A tyrosine on one of the target's helices sits in the middle of the site, with an arginine beside it and a stretch of strands and loops nearby. The target is an HTH iclR-type domain-containing protein from Enterobacterales, possibly just one domain of it, and the binder is a 74-residue minibinder. All structures and effects described here come from computation, and none has been measured in an experiment.

Target: MYVTPTPAPFTSPNDSERTNLATILNTVDLRATAPRINVLHYLNTTDIPVTAEMVSRCVDLPLSTAYRTLTALEVTRLAGVTFGRGDVTRWFRFTPDTPQHCPACGQSLYGEYA

Starting binder: KKELRKLLRKGQKALKKGDKKAMKEVVKILDKNFKHDKEFQYLIKRFKRGPSKSNFRRIIEFFKILLEDEEEEN

Here is the predicted structure of the unmutated complex.
Amino acid sequence: MYVTPTPAPFTSPNDSERTNLATILNTVDLRATAPRINVLHYLNTTDIPVTAEMVSRCVDLPLSTAYRTLTALEVTRLAGVTFGRGDVTRWFRFTPDTPQHCPACGQSLYGEYA
Amino acid sequence: KKELRKLLRKGQKALKKGDKKAMKEVVKILDKNFKHDKEFQYLIKRFKRGPSKSNFRRIIEFFKILLEDEEEEN
């Protein structure tokens, strides 16, 4: 039996979390806009790699804004990219501790930049 | 706007056929039309470094999204 994973619902960061996220973004020369803070927070809390459509729906952003925000996070290596079934682009939170395969769904998380 | 939709359809056709020459032609036009778009330029750069079907699909994903958002923002 195959279970189709559903991304976690978005919960807004509290003030302390927002300040920390803003610092992380500024460290990589990104302005800490609300979409960037919220999307980075979402990547920190979701269990699976997510598409721009999932981010748009869950974080309540226009789809183009979600894609642009995810790409900005990808360029700065705060997010990584993997491809799901049908080669749809999916992003995940990229850190030195990121496992090679998603523990929740088994998708490969390794090698996107290598 | 009609010309951009034709370009999108051409890109989708190139992707479906795996036609690398057609992909490069579409990317050249997108590069020119979206010269100041940071996200497009990043995706185009990745395609130029590795002209794969996947890298081209990312460009087409974003292009489609922009055209659909423009139609819905009124």
């Amino acid at each position: 039996m195959y279970v189709t994973p559903t991304p976690a619902p978005f919960t807004s960061p509290n003030d302390s979390e927002r300040t920390n996220l803003a610092t992380i973004l500024n460290t990589v020369d990104l302005r800490a806009t609300a979409p960037r803070i919220n999307v980075l927070h979402y990547l920190n809390t979701t269990d699976i790699p997510v598409t721009a459509e999932m981010v748009s729906r869950c974080v309540d952003l226009p789809l183009s804004t979600a894609y642009r925000t995810l790409t900005a996070l990808e360029v700065t290596r705060l997010a990584g990219v993997t491809f799901g079934r049908g080669d749809v682009t999916r992003w995940f939170r990229f850190t030195p501790d990121t496992p090679q395969h998603c523990p929740a769904c088994g998708q490969s998380l390794y090698g996107e930049y290598a | 706007k009609k010309e951009l939709r034709k370009l999108l359809r051409k890109g989708q056709k190139a992707l479906k056929k795996g036609d690398k020459k057609a992909m490069k032609e579409v990317v050249k036009i997108l590069d020119k039309n979206f010269k100041h778009d940071k996200e497009f330029q990043y995706l185009i750069k990745r395609f130029k470094r590795g002209p794969s079907k996947s890298n081209f699909r990312r460009i087409i994903e974003f292009f489609k999204i922009l055209l659909e958002d423009e139609e819905e923002e009124n």

The tyrosine is the target's Y67 and the arginine its R68. The binder approaches them with its third and fourth helices and the loop residue D37. Every replacement is made in the binder, and each variant is built on and compared with the running best, initially the starting design.

What follows from D37→N with R46→E? The binder's D37 forms a salt bridge with the target's R68, while R46, in helix 3, only grazes the target's E74, E112 and Y113.

Prediction: The variant binds much more weakly, in a different pose. N37 lies against the target's D29, and E46 finds no lasting partner. Losing a charge pair and putting an acid near glutamates could both contribute.

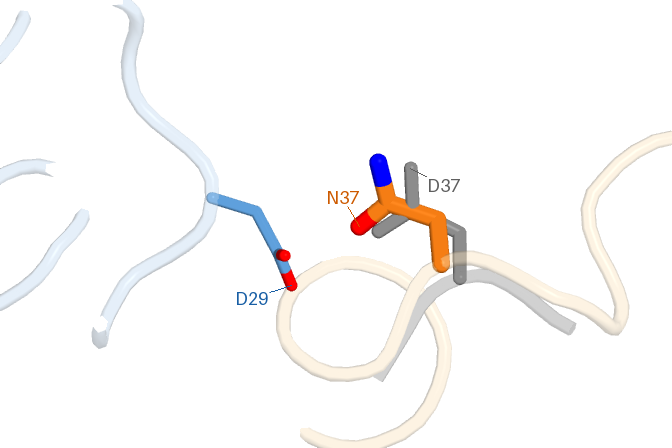
D37→N near the target's D29, with the old binder laid onto the new pose; in close-ups the old side chain is gray, the new one orange and the target's residues blue. Only one of the repeated predictions is pictured each time, with dashes for its possible hydrogen bonds; only those that persist from model to model count as bonds in the text.

How does the binder fare with Y42→I and L67→I? Y42, in helix 3, rests on the target's T71, E74 and V75 and hydrogen-bonds to E74. The binder's L67, in helix 4, has no regular contact with the target.

Prediction: Binding is about the same, and the running best stands. I42 touches only the target's V75, and I67 stays clear. The binder's R46 gains a salt bridge to the target's E74, perhaps making up for the lost hydroxyl.

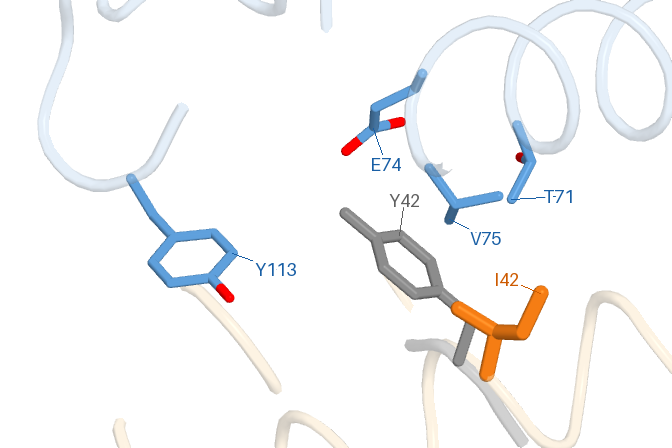
Y42→I with the target's T71, E74, V75 and Y113.

What about E39→D with E61→R? E39, in helix 3, lies against the target's T71 and R68, pairing with the arginine's charge. E61, in helix 4, rests on the target's Y67 and hydrogen-bonds to it and to the side chain and backbone of T89.

Prediction: There is no real change, so neither replacement is kept. D39 preserves the glutamate's contacts. R61 trades the old hydrogen bonds for a salt bridge with the target's E53, and the binder's S54 gains a hydrogen bond to the target's D87, which may even things out.

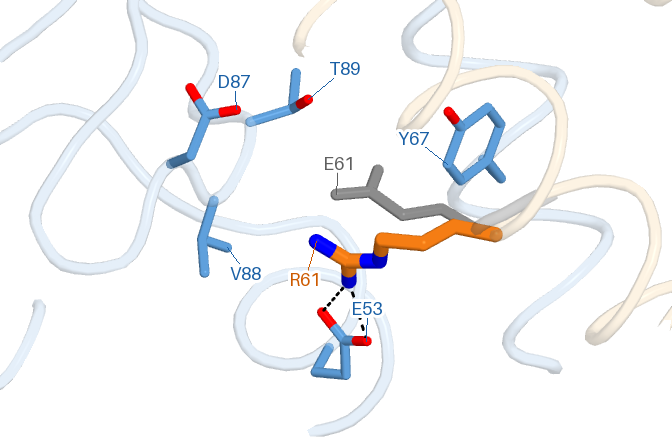
E61→R with the target's E53, Y67, D87, V88 and T89.

Suppose E61→A comes with L66→F? E61 bonds to the target's Y67 and T89, and L66, also in helix 4, just brushes the target's S64 and R68.

Prediction: This variant binds far more weakly, and no reliable pose emerges. Alanine offers no polar substitute for the glutamate, and phenylalanine may crowd the helix, but their effects cannot be separated.

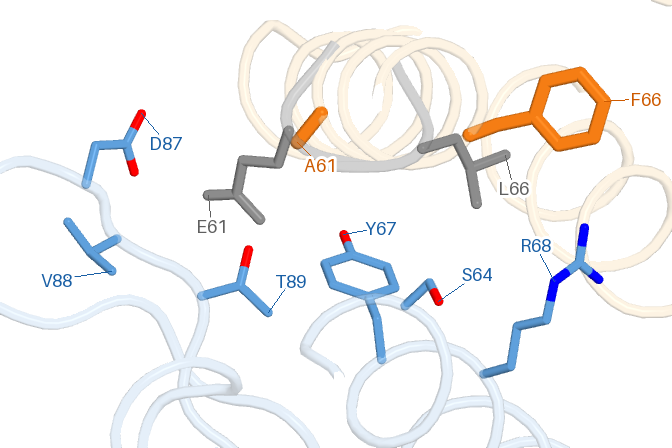
E61→A and L66→F with the target's S64, Y67, R68, D87, V88 and T89.

What do E39→N and F62→M do together? E39 pairs with the target's R68, while the ring of F62, in helix 4, lies against the target's Y67 and R68.

Prediction: Binding is much weaker, with the binder's position uncertain. The target's arginine would lose both a countercharge and a flat aromatic neighbor, and either loss might matter.

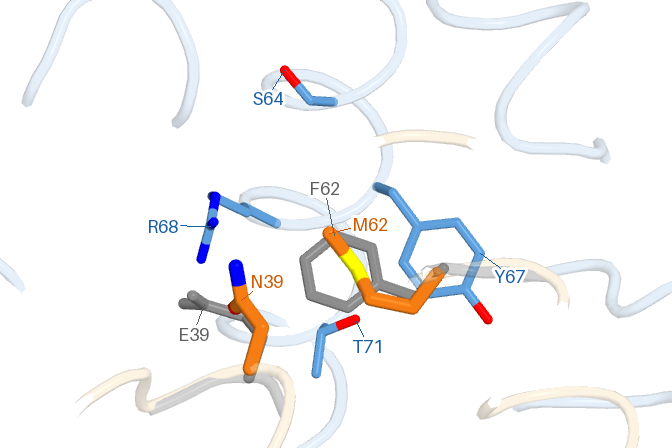
E39→N and F62→M, laid onto the earlier pose, with the target's S64, Y67, R68 and T71.

How do L66→R and D69→N compare? L66 lightly touches the target's S64 and R68, and D69, further along helix 4, hydrogen-bonds to that serine.

Prediction: The variant binds much more weakly and has no trustworthy pose. Both replacements make the binder more positive near the target's R68, so repulsion is a plausible cause.

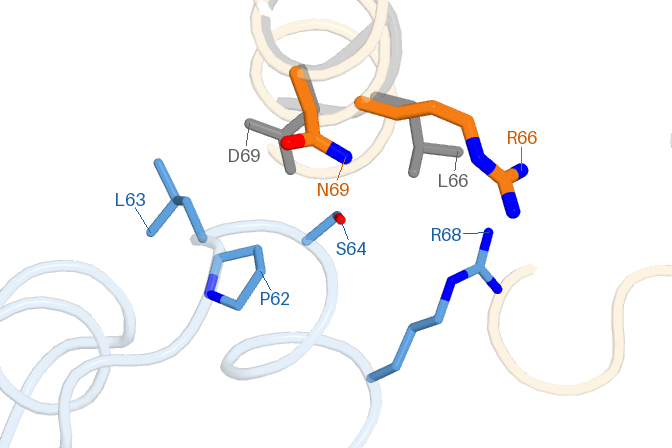
D69→N and L66→R, laid onto the earlier pose, with the target's P62, L63, S64 and R68.

What happens with Y42→M and R58→K? Y42 covers the target's T71, E74 and V75. R58, in helix 4, forms a salt bridge with the target's E74, lies against V81 and F83, and makes a backbone hydrogen bond with Y67.

Prediction: The variant binds more weakly. M42 touches only the target's V75. K58 keeps the salt bridge and backbone bond but exchanges the target's V81 and F83 for T89. Poorer nonpolar packing may be responsible, although new contacts appear elsewhere.

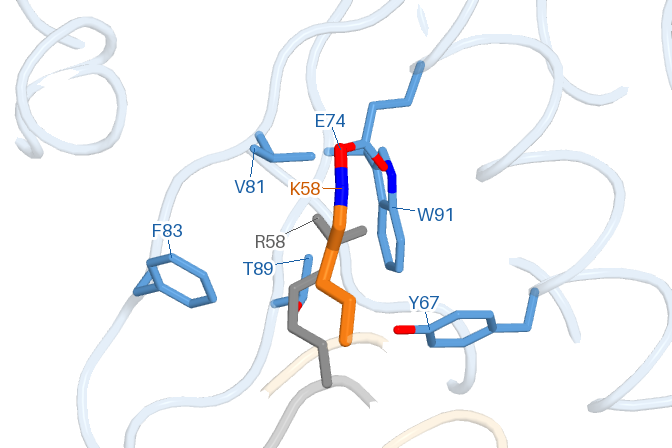
R58→K with the target's Y67, E74, V81, F83, T89 and W91.

And if R58→N is paired with I65→D? R58 reaches the target's E74, V81 and F83, while I65, in helix 4, nestles against the target's L63, S64 and Y67.

Prediction: Binding is far weaker, and the model cannot place the binder with confidence. Both new side chains are short and polar, probably a poor match for these largely nonpolar surfaces.

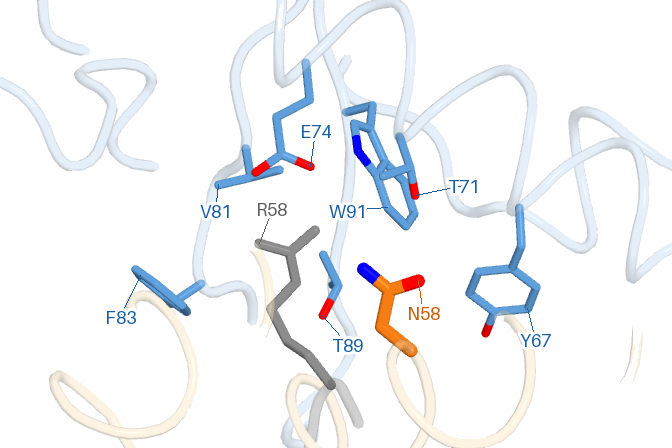
R58→N with the target's Y67, T71, E74, V81, F83, T89 and W91.

What comes of D37→G with E61→D? D37 pairs with the target's R68, and E61 hydrogen-bonds to the target's Y67 and T89.

Prediction: The binder holds much more weakly, without a dependable pose. Glycine removes a charge and loosens the loop, while aspartate may be too short to make the glutamate's bonds.

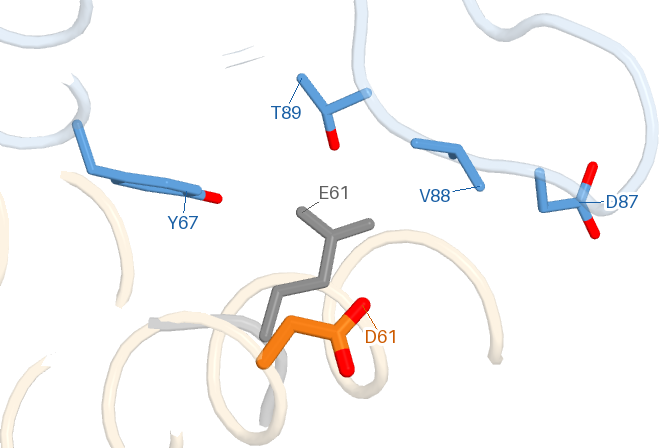
E61→D, laid onto the earlier pose, with the target's Y67, D87, V88 and T89.

Where do R58→L and F62→P lead? R58 pairs with the target's E74 and rests on V81 and F83. F62 sits against the target's Y67 and R68.

Prediction: This variant binds far more weakly, and its pose is unresolved. Proline removes the ring and lacks the backbone hydrogen that a helix needs, making it the likelier cause, though the pair does not isolate it.

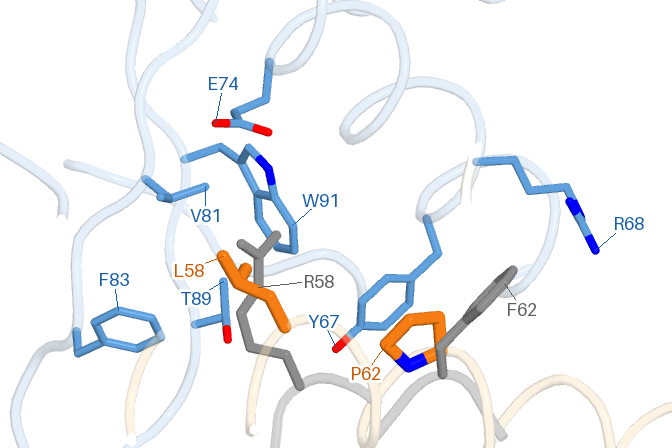
R58→L and F62→P with the target's Y67, R68, E74, V81, F83, T89 and W91.

What is the effect of E39→M with L66→I? E39 contacts the target's R68 and T71, and L66 skims the target's S64 and R68.

Prediction: Binding is weaker. M39 lies against the target's Y67, R68 and T71 but cannot form a salt bridge, and I66 only grazes R68. The binder's R58 also leaves the target's V81. The added packing may not repay the missing charge.

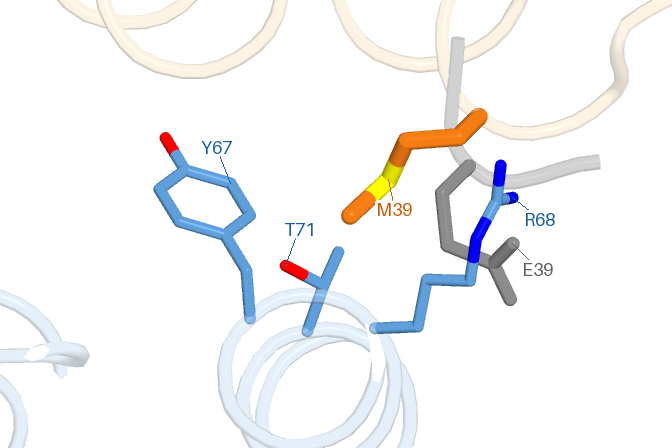
E39→M with the target's Y67, R68 and T71.

What if R58→L is combined with D69→E? R58 contacts the target's Y67, E74, V81 and F83, and D69 hydrogen-bonds to the target's S64.

Prediction: The variant binds more tightly and becomes the running best. L58 keeps the backbone bond with the target's Y67 and settles on F83 and T89, while E69 still bonds to S64. The binder's R46 takes over the salt bridge to the target's E74, and its L43 meets the target's T71. Leucine may suit this nonpolar patch, and its acceptance here points further to proline in the earlier pairing.

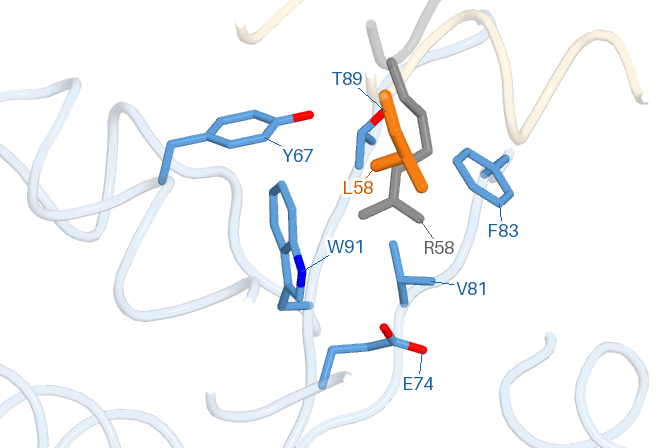
R58→L with the target's Y67, E74, V81, F83, T89 and W91.

How does this design respond to Y42→I and R57→L? Y42 now rests on the target's T71 and V75 and hydrogen-bonds to E74. R57, in helix 4, lies against the target's D87 and bonds to its backbone.

Prediction: It binds more tightly, and both replacements enter the running best. I42 retains the target's T71 and V75, while L57 spreads across the target's loop at D87, V88 and T89. The binder's L58 also reaches the target's W91. Since Y42→I appeared earlier in a neutral pair, L57's broader packing is the likelier source of the gain.

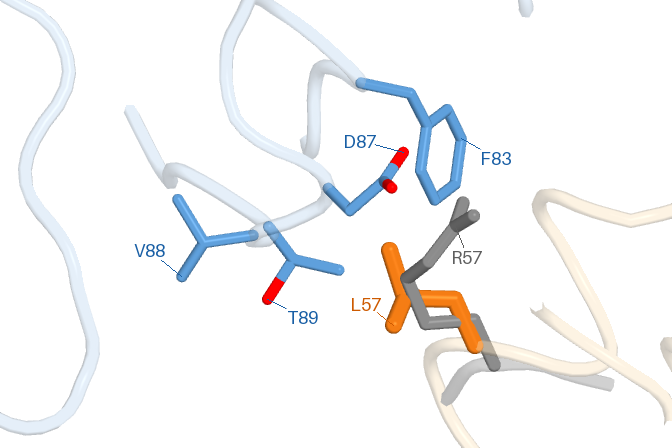
R57→L with the target's F83, D87, V88 and T89.

What about R46→I with S54→E? R46 now forms salt bridges with the target's E74 and E112, and S54, in helix 4, touches the target's F83.

Prediction: Binding is much weaker. I46 merely brushes the target's E74 and V75, E54 stays on F83, and helix 3 loses packing against the target's T71. Removing a positive charge and adding a negative one probably suits this acidic region poorly.

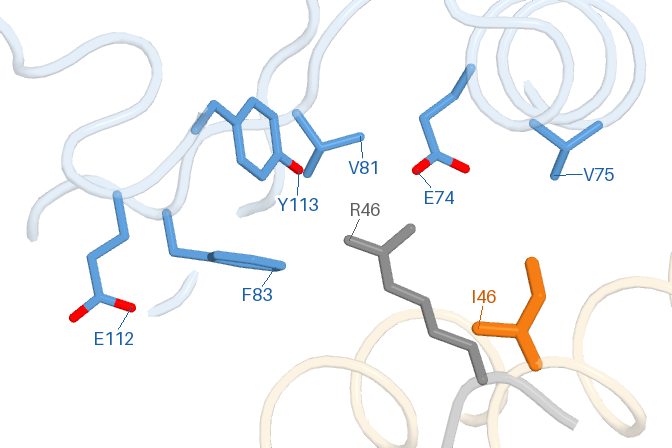
R46→I with the target's E74, V75, V81, F83, E112 and Y113.

How do I42→V and L57→E play out? I42 sits on the target's T71 and V75, and L57 on the target's D87, V88 and T89.

Prediction: The variant binds far more weakly. V42 reaches only the target's V75, and E57 leaves the loop for F83, possibly repelled by D87. The binder's L58 and E61 lose some packing too.

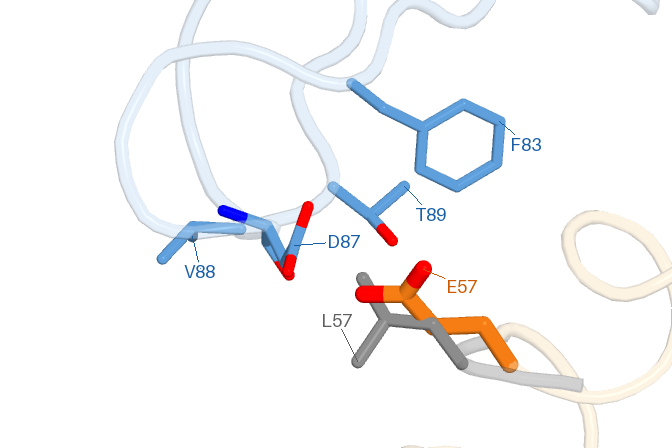
L57→E with the target's F83, D87, V88 and T89.

What do L57→Y and L58→I bring? L57 covers the target's D87, V88 and T89. L58 rests on the target's F83, T89 and W91 and has a backbone bond with Y67.

Prediction: They give much weaker binding. Y57 touches the target's F83, D87 and V88 and bonds to the D87 backbone, but misses T89. I58 lies against the target's Y67 and T89, leaving F83 and W91. Side-chain shape seems to matter here as well as nonpolar character.

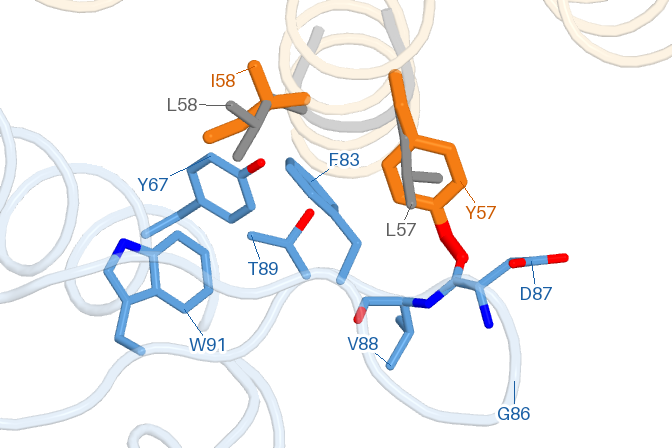
L58→I and L57→Y with the target's Y67, F83, G86, D87, V88, T89 and W91.

Suppose D37→E accompanies F62→H? D37 pairs with the target's R68, and F62 lies against the target's Y67 and R68.

Prediction: This variant binds much more weakly. E37 keeps the salt bridge, but H62 leaves the target's R68, staying on Y67 and hydrogen-bonding to T71. The binder's E39 loses that arginine too, suggesting that the packing around it is disturbed.

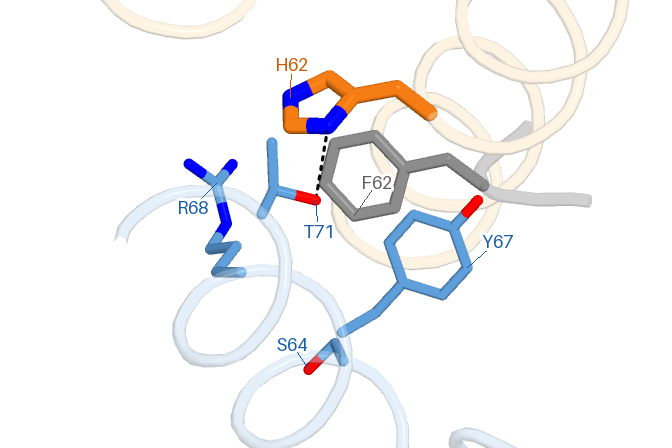
F62→H with the target's S64, Y67, R68 and T71.

What follows from L43→N with E69→Y? L43, in helix 3, rests on the target's T71, and E69 hydrogen-bonds to the target's S64.

Prediction: Binding is weaker. N43 only skims the target's Y67 and T71, and Y69 hardly reaches S64. The lost packing, the lost hydrogen bond or both could account for it.

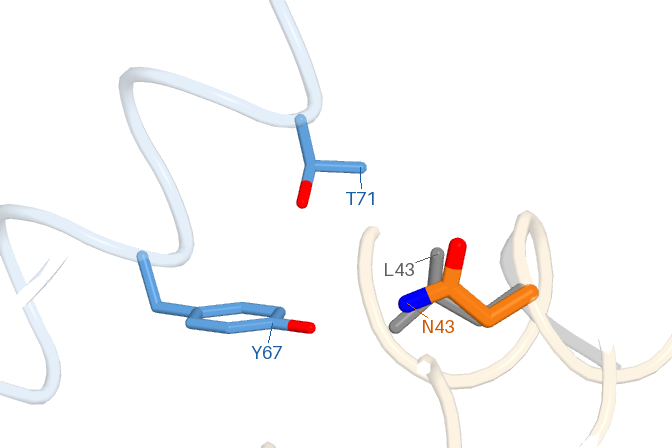
L43→N with the target's Y67 and T71.

What happens with L15→F and E39→D? L15, in helix 1, has no lasting contact with the target. E39 lies against the target's R68 and T71 and pairs with the arginine.

Prediction: The variant binds more tightly and takes over as the running best. F15 reaches the target's D87 and Y113, and D39 keeps its salt bridge. The binder's K53 and L57 also meet the target's Y113, and its S54 bonds to the target's E112, although I42 loses its packing. The interface's extension toward Y113 plausibly explains the gain, but F15 is not tested alone.

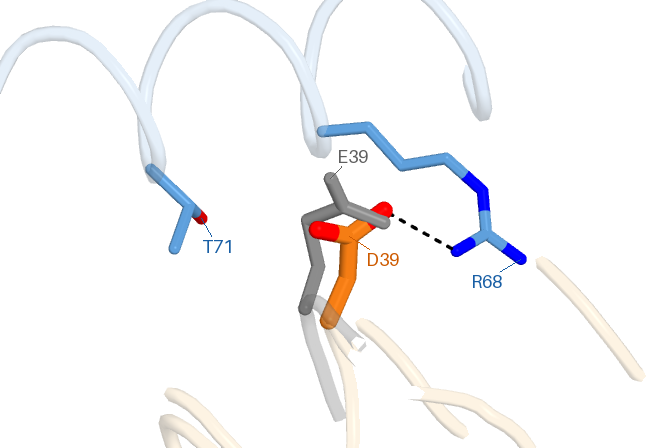
E39→D with the target's R68 and T71.

This last variant is the best overall, carrying L15→F, E39→D, Y42→I, R57→L, R58→L and D69→E. It is predicted to bind much more tightly than the starting design, with a confidently modelled interface.

Final binder: KKELRKLLRKGQKAFKKGDKKAMKEVVKILDKNFKHDKDFQILIKRFKRGPSKSNFLLIIEFFKILLEEEEEEN

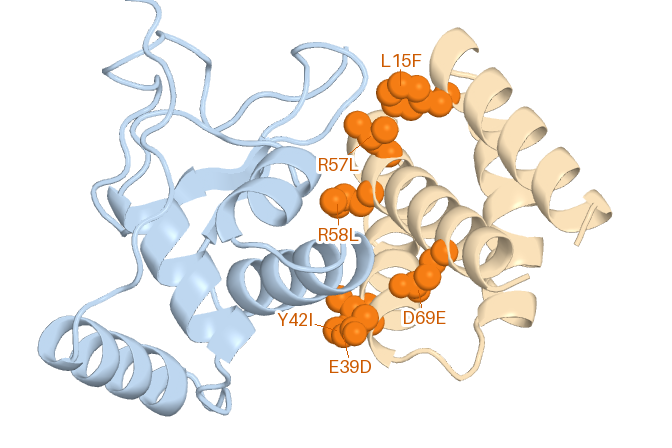
The whole final complex, with the target pale blue, the binder pale orange and side chains that differ from the start as orange spheres.

Because replacements come in pairs, the lessons for single positions are inferences. The predictions favor a nonpolar face on the binder's helix 4: F62 and I65 against the target's Y67 helix, L57 on the target's D87 to T89 loop, and L58 against the target's F83, T89 and W91. An aromatic ring at binder position 15 appears to extend this face toward the target's Y113.

Around it, they favor complementary polar groups: acids at binder positions 37 and 39 for the target's R68, arginine at 46 for the target's E74, and an acid at 69 for the target's S64. The binder's E61 bonds to the target's Y67 and T89, though arginine there is tolerated in one pairing, and the binder's S54 suits the space by the target's F83 and E112.

The predictions disfavor removing the acids near the target's R68, adding acids at binder positions 46, 54, 57 or 65, and shortening the side chain at 61. They also argue against giving up the phenylalanine at 62, or exchanging the paired leucines for side chains of another shape.